# A helical minibinder against an ArsR-type protein

The starting design is a 65-residue minibinder that lays two helices across a largely hydrophobic, helical surface of its target, an HTH arsR-type domain-containing protein.

Target sequence: MDKECKERLEVITSKFKKCGEAISAIGDETRQLILLTLLESDFNGVRVGEISKKTHLSRPAVSHHLQILKRVGIINVRREGTKNYYYLDSNESQWKDIKDLINLIFVGIQHISEDDKRKEE

Starting design: SELARQVGEVVTRARAAFEALEESEDIGEAYRALDSLFGNLGLFGILMTAYLEEVAREEREEANQ

This is the structural model for those sequences.
């Protein structure tokens, strides 16, 4: 691996370590269903009971998954009195970090793929 | 490597899904874009982890020549 490819991979590895937990959390099918439910609420926020009803998951299961998603920075919560409303956090969040990582890898993979084709010939 | 090619495919699709989400004009388009994004990001995490382990293993083998 040449110097430029090695340096690029080191940057990619560092960024992947930063958002790897968030990416792993998104990889769960149950958590994906919950995230899509939050989208249907038009980002105003959804309570555990409504999510439980729409997903057919128990309230404790929904709460567990929401805590994971909140801890990794994919969703947030807004408190109004005793009510908690969960929403997709689009503002200065792990979503930006993940998007930046995807774009960085896209550029790097195109560069590496070109080199591999030449070597395989 | 085959892992590098697979990472490239899911990254390309994830990037396209991000663009589709940003360009969506209704909830149906946004839903489909997010569904695609979630699936490709999940697979990306698995493939990228495997790819980095492959690179690390190859580096250890080279050092142990």
């Amino acid at each position: 691996m040449d110097k430029e490819c090695k340096e690029r991979l080191e940057v990619i590895t560092s960024k992947f370590k930063k958002c790897g937990e968030a990416i792993s959390a998104i990889g769960d099918e149950t958590r994906q269903l919950i995230l899509l439910t939050l989208l249907e609420s038009d980002f105003n926020g959804v309570r555990v009971g409504e999510i439980s009803k729409k997903t057919h998951l128990s309230r404790p299961a929904v709460s567990h998954h929401l805590q994971i998603l909140k801890r990794v920075g994919i969703i947030n919560v807004r408190r109004e009195g005793t009510k908690n409303y969960y929403y997709l956090d689009s503002n200065e969040s792990q979503w930006k970090d993940i998007k930046d990582l995807i774009n960085l890898i896209f550029v790097g993979i195109q560069h590496i793929s070109e080199d591999d084709k030449r070597k395989e010939e | 490597s085959e892992l590098a090619r697979q990472v490239g495919e899911v990254v390309t699709r994830a990037r396209a899904a991000f663009e589709a989400l940003e360009e969506s004009e209704d909830i149906g388009e946004a839903y489909r874009a997010l569904d695609s994004l979630f699936g490709n990001l999940g697979l990306f995490g698995i493939l990228m982890t495997a790819y980095l382990e492959e690179v690390a293993r190859e580096e250890r083998e080279e050092a142990n020549q």

The binder's first helix follows the target from Ile98 to Phe106. Its second runs from the target's Leu39 past Ile26 to Phe16 and Leu9. All structures and binding outcomes here come from computation, and none has been measured.

Each step is compared with the baseline, the best design so far, and its replacements carry forward only if the variant scores higher.

## The centre of the interface and its flanks

The first step combines F18I with L41M and scores far below the baseline. The binder's Phe18 ordinarily rests against the target's Ile98 and Lys99, and Leu41 against Ile26, Ile98 and Ile102. The model cannot place the variant reliably, and neither replacement can be blamed alone.

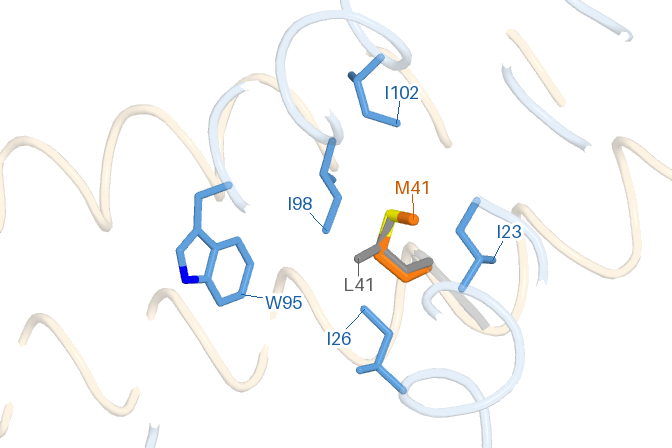
L41M near the target's Ile26, Ile98 and Ile102, with the old side chain gray, the new one orange and target residues blue. Throughout, dashed lines are the polar contacts of just the one model drawn; the discussion ignores those that don't recur across predictions.

L41V alone underperforms in silico. Valine keeps the target's Ile26 and Ile98 but exchanges Ile102 for Ile23. Shorter than leucine and branched closer to the backbone, it probably fills this hydrophobic space less well.

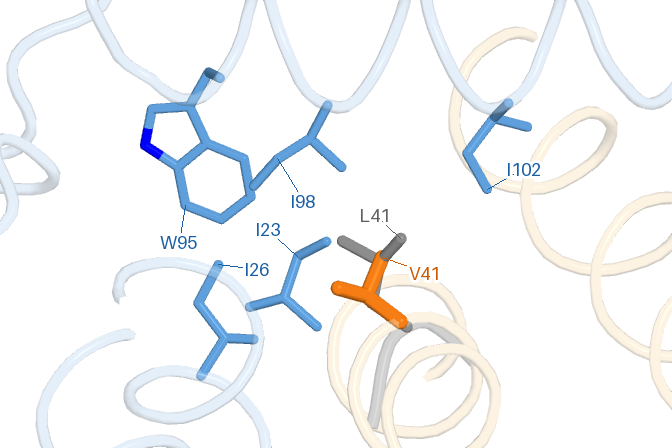
L41V among the target's Ile23, Ile26, Ile98 and Ile102.

With F18M, the design is less likely to bind, by the model. Methionine stays on the target's Lys99 and trades Ile98 for Ile102. A flat, rigid ring may cover this patch better than a flexible chain.

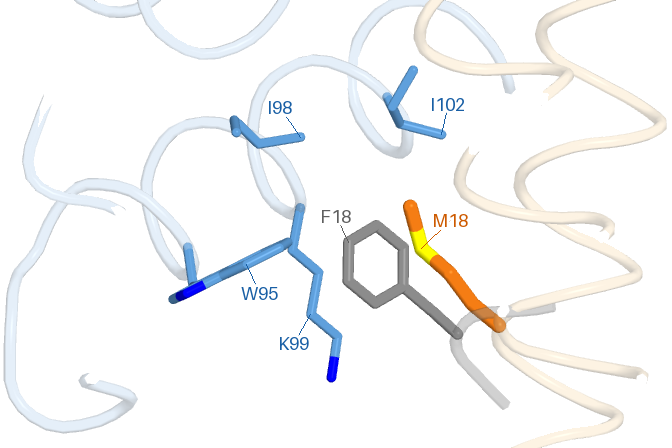
F18M beside the target's Ile98, Lys99 and Ile102.

Together, R15L and F44M underperform by a wide margin in silico. The binder's Phe44 spans the target's Phe16, Ile23, Leu101, Ile102 and Ile105, of which methionine keeps only Ile102 and Ile105. Binder position 15 shifts from the target's Phe106 to Ile102. Losing a ring that bridges target helices plausibly contributes.

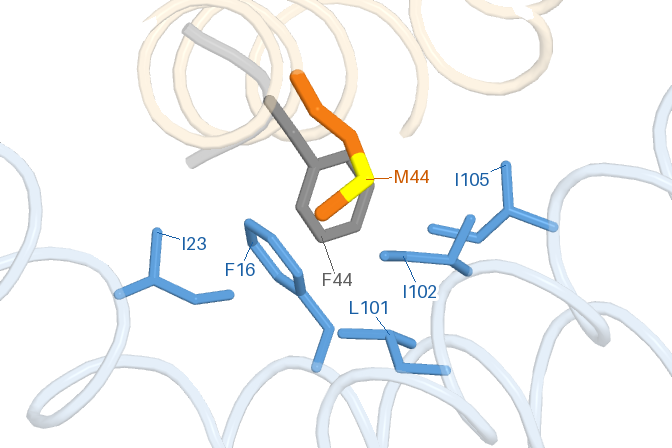
F44M among the target's Phe16, Ile23, Leu101, Ile102 and Ile105.

R15L by itself scores below the baseline. Leucine still meets the target's Phe106, but the binder's Ala14 leaves Ile102, and its Phe38 loses a backbone hydrogen bond to the target's Gln32. The smaller decline suggests that F44M adds a cost of its own in the previous step.

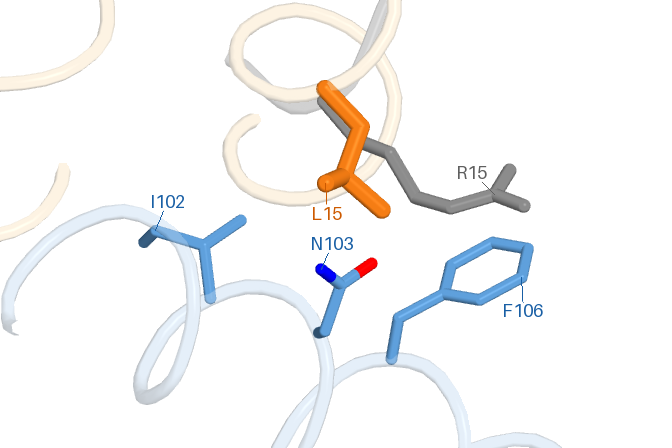
R15L near the target's Ile102, Asn103 and Phe106.

Pairing G39N with L41W makes binding much less likely, by the model. The binder's Gly39 only grazes the target's Gln32, whereas Leu41 sits among target isoleucines, where tryptophan may be too bulky. No dependable arrangement emerges to confirm this.

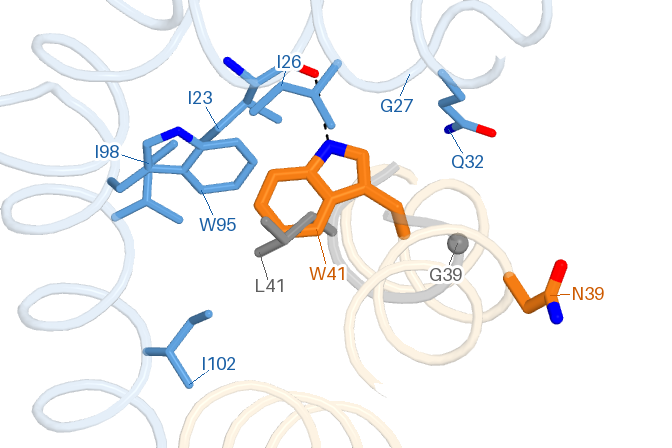
L41W and G39N with the target's Ile26, Gln32, Ile98 and Ile102.

The next step joins E22W to L41W and scores far lower than the baseline. It removes the salt bridge from the binder's Glu22 to the target's Lys99, and the binder's placement is uncertain. L41W is common to this step and the last, so it is suspect, though never tested alone.

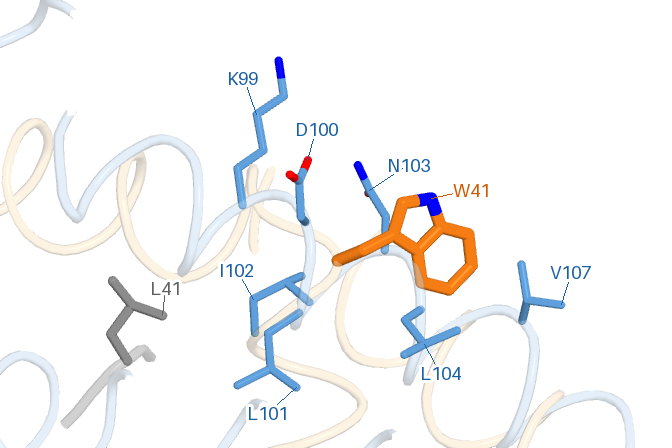
L41W, with the variant overlaid on the earlier design's pose, shown with target residues including Lys99, Leu101 and Ile102.

V11M underperforms heavily in silico. The binder's compact Val11 nestles against the target's Ile102, Ile105 and Phe106. Methionine is also hydrophobic, but its length may crowd the helices, and the model finds no convincing fit.

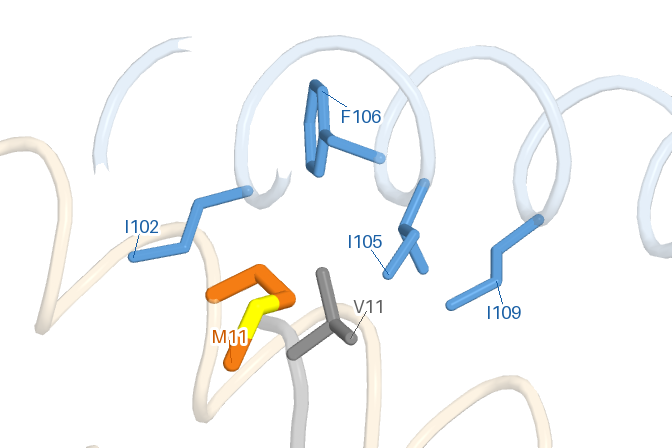
V11M facing the target's Ile102, Ile105, Phe106 and Ile109.

## Along the second helix and across to the first

The variant carrying M48F and T49E scores below the baseline. The binder's Phe48 keeps the target's Phe16 and Ile105 and adds Ile12, while position 49 only brushes Phe16 before and after. These contacts do not explain the decline, although a new charge near a nonpolar surface could be costly.

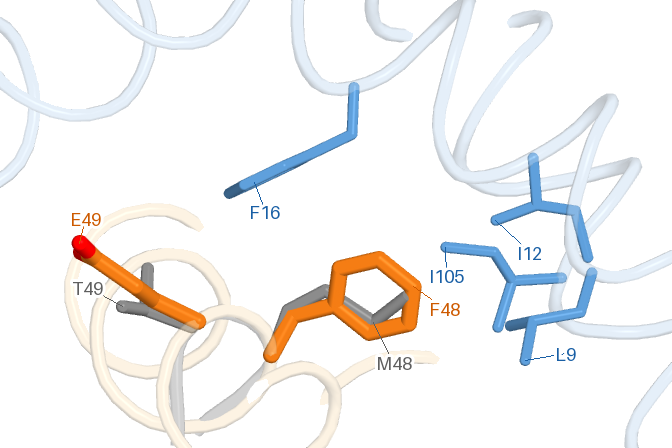
M48F and T49E near the target's Leu9, Ile12, Phe16 and Ile105.

L34F outperforms the baseline in silico and is carried forward. Like leucine, phenylalanine lies against the target's Leu39, while the binder's Ile27 loses that contact. The ring may bury more hydrophobic surface, but the contacts show no clear cause.

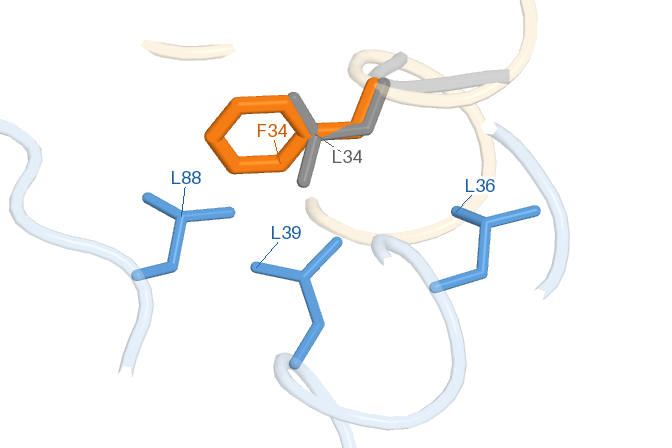
L34F beside the target's Leu36, Leu39 and Leu88.

With L37M and F44Y, the design falls far below the new baseline in silico. The binder's Leu37 only skims the target's Trp95, whereas Phe44 is surrounded by nonpolar side chains that could leave a tyrosine hydroxyl without a partner. This remains an inference, since the replacements come together and the variant cannot be positioned reliably.

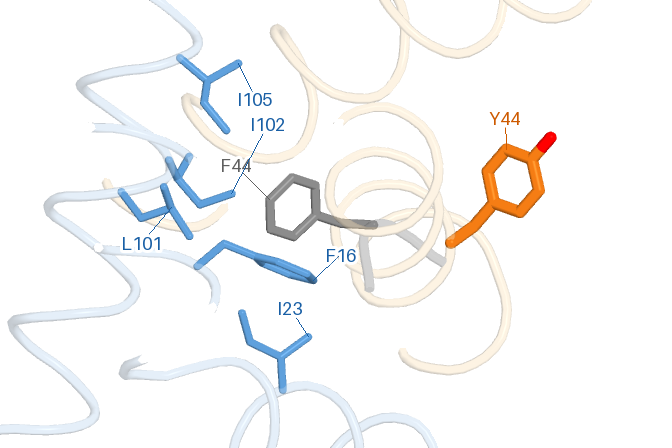
F44Y, with the variant overlaid on the earlier design's pose, among the target's Phe16, Ile23, Leu101, Ile102 and Ile105.

A14I with F38L scores above the baseline, and both are kept. The binder's Ile14 meets the target's Ile102, as alanine does. Its Leu38 retains the target's Ile26, Gln32, Leu35 and Leu36, along with the backbone hydrogen bond, but gives up Trp95. The binder's Phe34 now reaches Leu35, Leu36 and Trp95, suggesting that a smaller neighbour lets its ring settle in, even as some contacts lapse elsewhere.

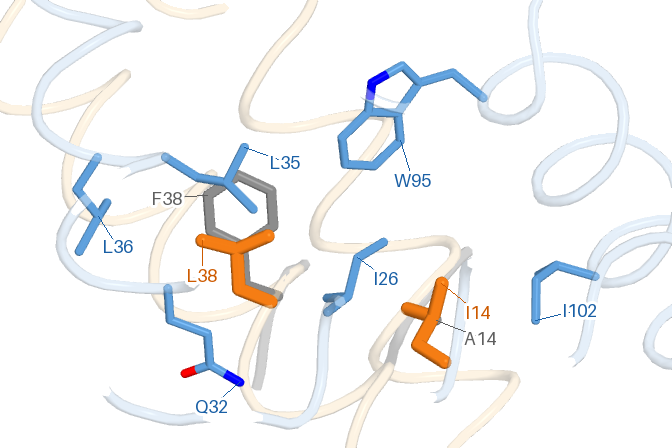
F38L and A14I with the target's Ile26, Gln32, Leu35, Leu36, Trp95 and Ile102.

Adding R15H and G45Y makes binding more likely, by the model, and this variant becomes the baseline. Where glycine scarcely reaches the target, the binder's Tyr45 covers its Phe16, Gly20, Ile23 and Ser24. The binder's His15 keeps the target's Phe106 but loses arginine's contact with Ile102 and hydrogen bond to Asn103. A ring lying over small target residues is an appealing explanation, though neither replacement is isolated.

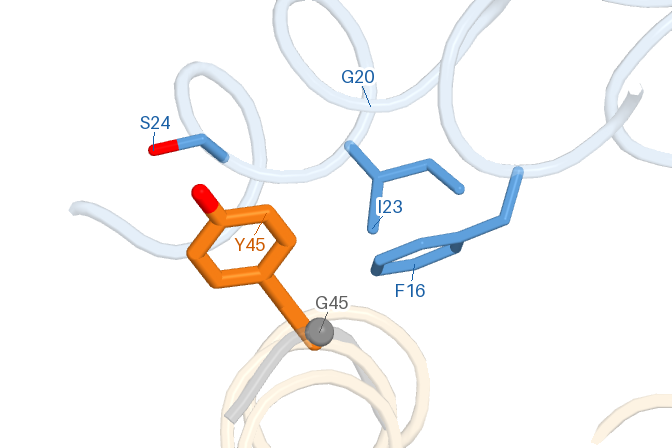
G45Y against the target's Phe16, Gly20, Ile23 and Ser24.

## The surfaces around the target's Ile102 and Trp95

I14A together with G42A scores about level with the baseline, which stays in place. The binder's Ala14 still touches the target's Ile102, as Phe18 and Leu41 now do, and Ala42 rests on the target's Gly27. Neighbours may compensate for the smaller side chain at position 14.

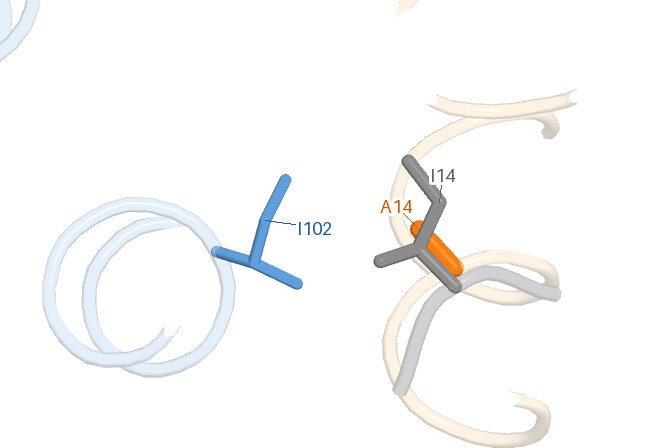
I14A beside the target's Ile102.

The reversal L38F underperforms in silico. The binder's Phe38 regains the target's Trp95, while Phe34 loses both Trp95 and Leu35. This single replacement supports leucine at position 38 in this setting, probably because rings a helical turn apart compete for the same space.

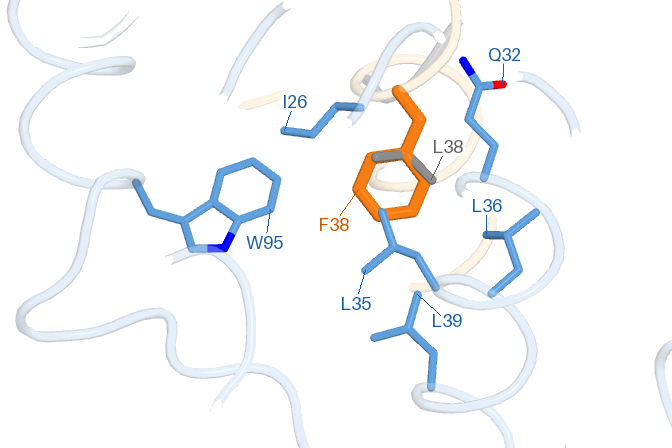
L38F among the target's Ile26, Gln32, Leu35, Leu36 and Trp95.

Making both F34L and L38F puts the score below the baseline. The binder's Phe34 reaches the target's Leu35, Leu36, Leu39, Leu88 and Trp95, but leucine there holds only Leu39. The ring at position 38 recovers Trp95, apparently without making up the difference.

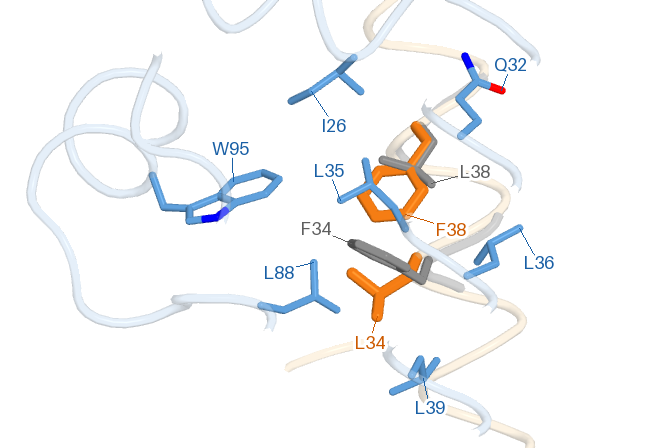
L38F and F34L with the target's Leu35, Leu36, Leu39, Leu88 and Trp95.

I14A with S36Y is about as likely to bind as the baseline, by the model, and is not adopted. Alanine again keeps the target's Ile102, and binder position 36 makes no lasting contact as serine or tyrosine. The extra bulk of the binder's Ile14 seems to matter little.

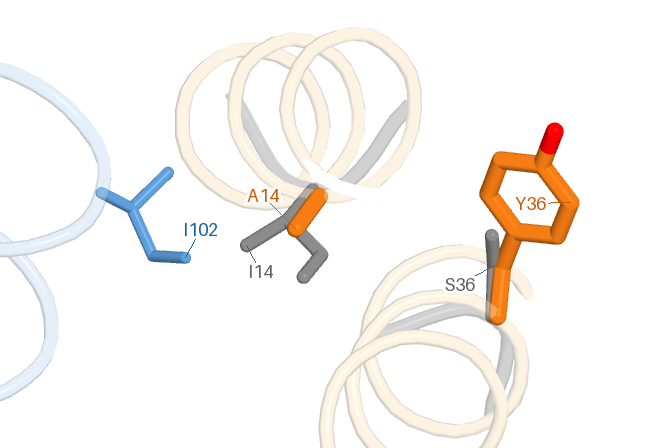
I14A and S36Y, shown with the target's Ile102.

The combination of V11E and F34H scores far below the baseline. It brings a charge to the target's hydrophobic Ile102, Ile105, Phe106 and Ile109, and a more polar ring to the leucines near its Trp95. Either could be costly to bury, and the model settles on no trustworthy complex.

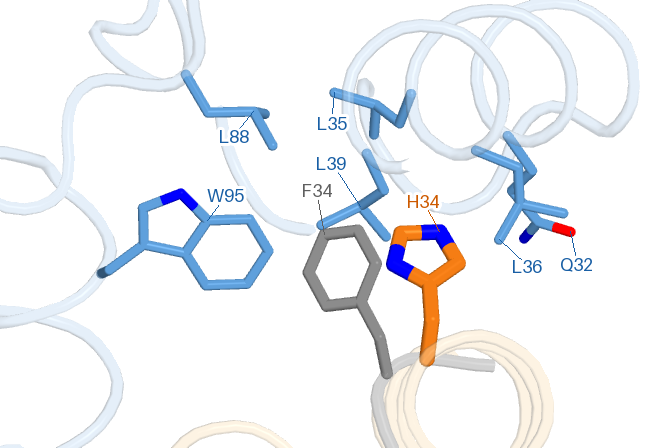
F34H near the target's Leu35, Leu36, Leu39, Leu88 and Trp95.

On the present baseline, V11M underperforms in silico. Methionine keeps the target's Ile102, Ile105 and Ile109 but loses Phe106. The binder's Thr12 also leaves Phe106, and its Phe44 leaves Ile102. The penalty is milder than on the starting design, but again suggests that the longer chain disturbs the fit.

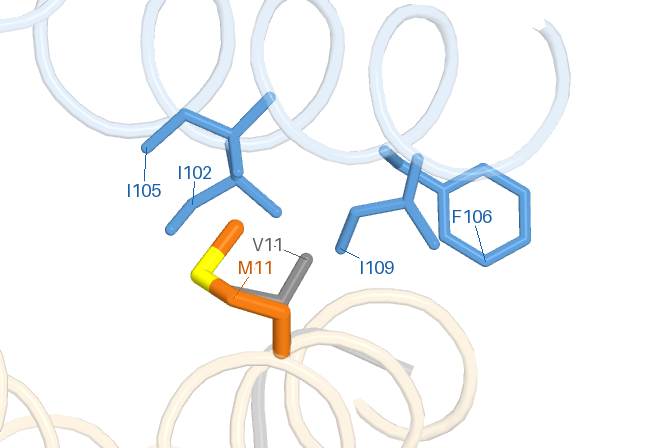
V11M beside the target's Ile102, Ile105, Phe106 and Ile109.

## The interface as a whole

The best design of the series carries A14I, R15H, L34F, F38L and G45Y. It scores far above the start, and its interface is predicted with confidence.

Final design: SELARQVGEVVTRIHAAFEALEESEDIGEAYRAFDSLLGNLGLFYILMTAYLEEVAREEREEANQ

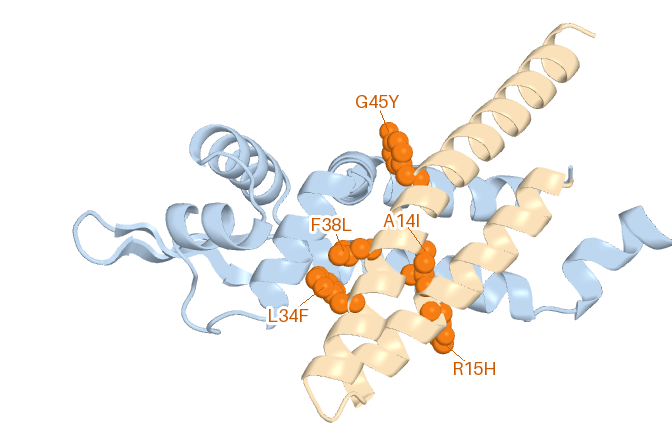
The final complex, with the target pale blue, the binder pale orange and side chains that differ from the start as orange spheres.

The predictions favor a continuous hydrophobic face with carefully sized side chains. On the binder's first helix, that means compact valine at 11 and phenylalanine at 18, while 14 appears to accept alanine or isoleucine. Its Glu22 supplies a salt bridge to the target's Lys99, whose worth is not tested separately.

On the second helix, they favor phenylalanine at 34 beside the smaller leucine at 38, leucine at 41, and phenylalanine at 44 bridging the target's helices. Tyrosine at 45, over the target's Gly20, is favored in combination with histidine at 15.

The single replacements to avoid, by the model, are methionine at 11 or 18, leucine at 15, valine at 41, and phenylalanine at 38 next to the binder's Phe34. Paired replacements also caution, less directly, against tryptophan at 41, methionine at 44, and charged or polar groups at 11, 34 and 44.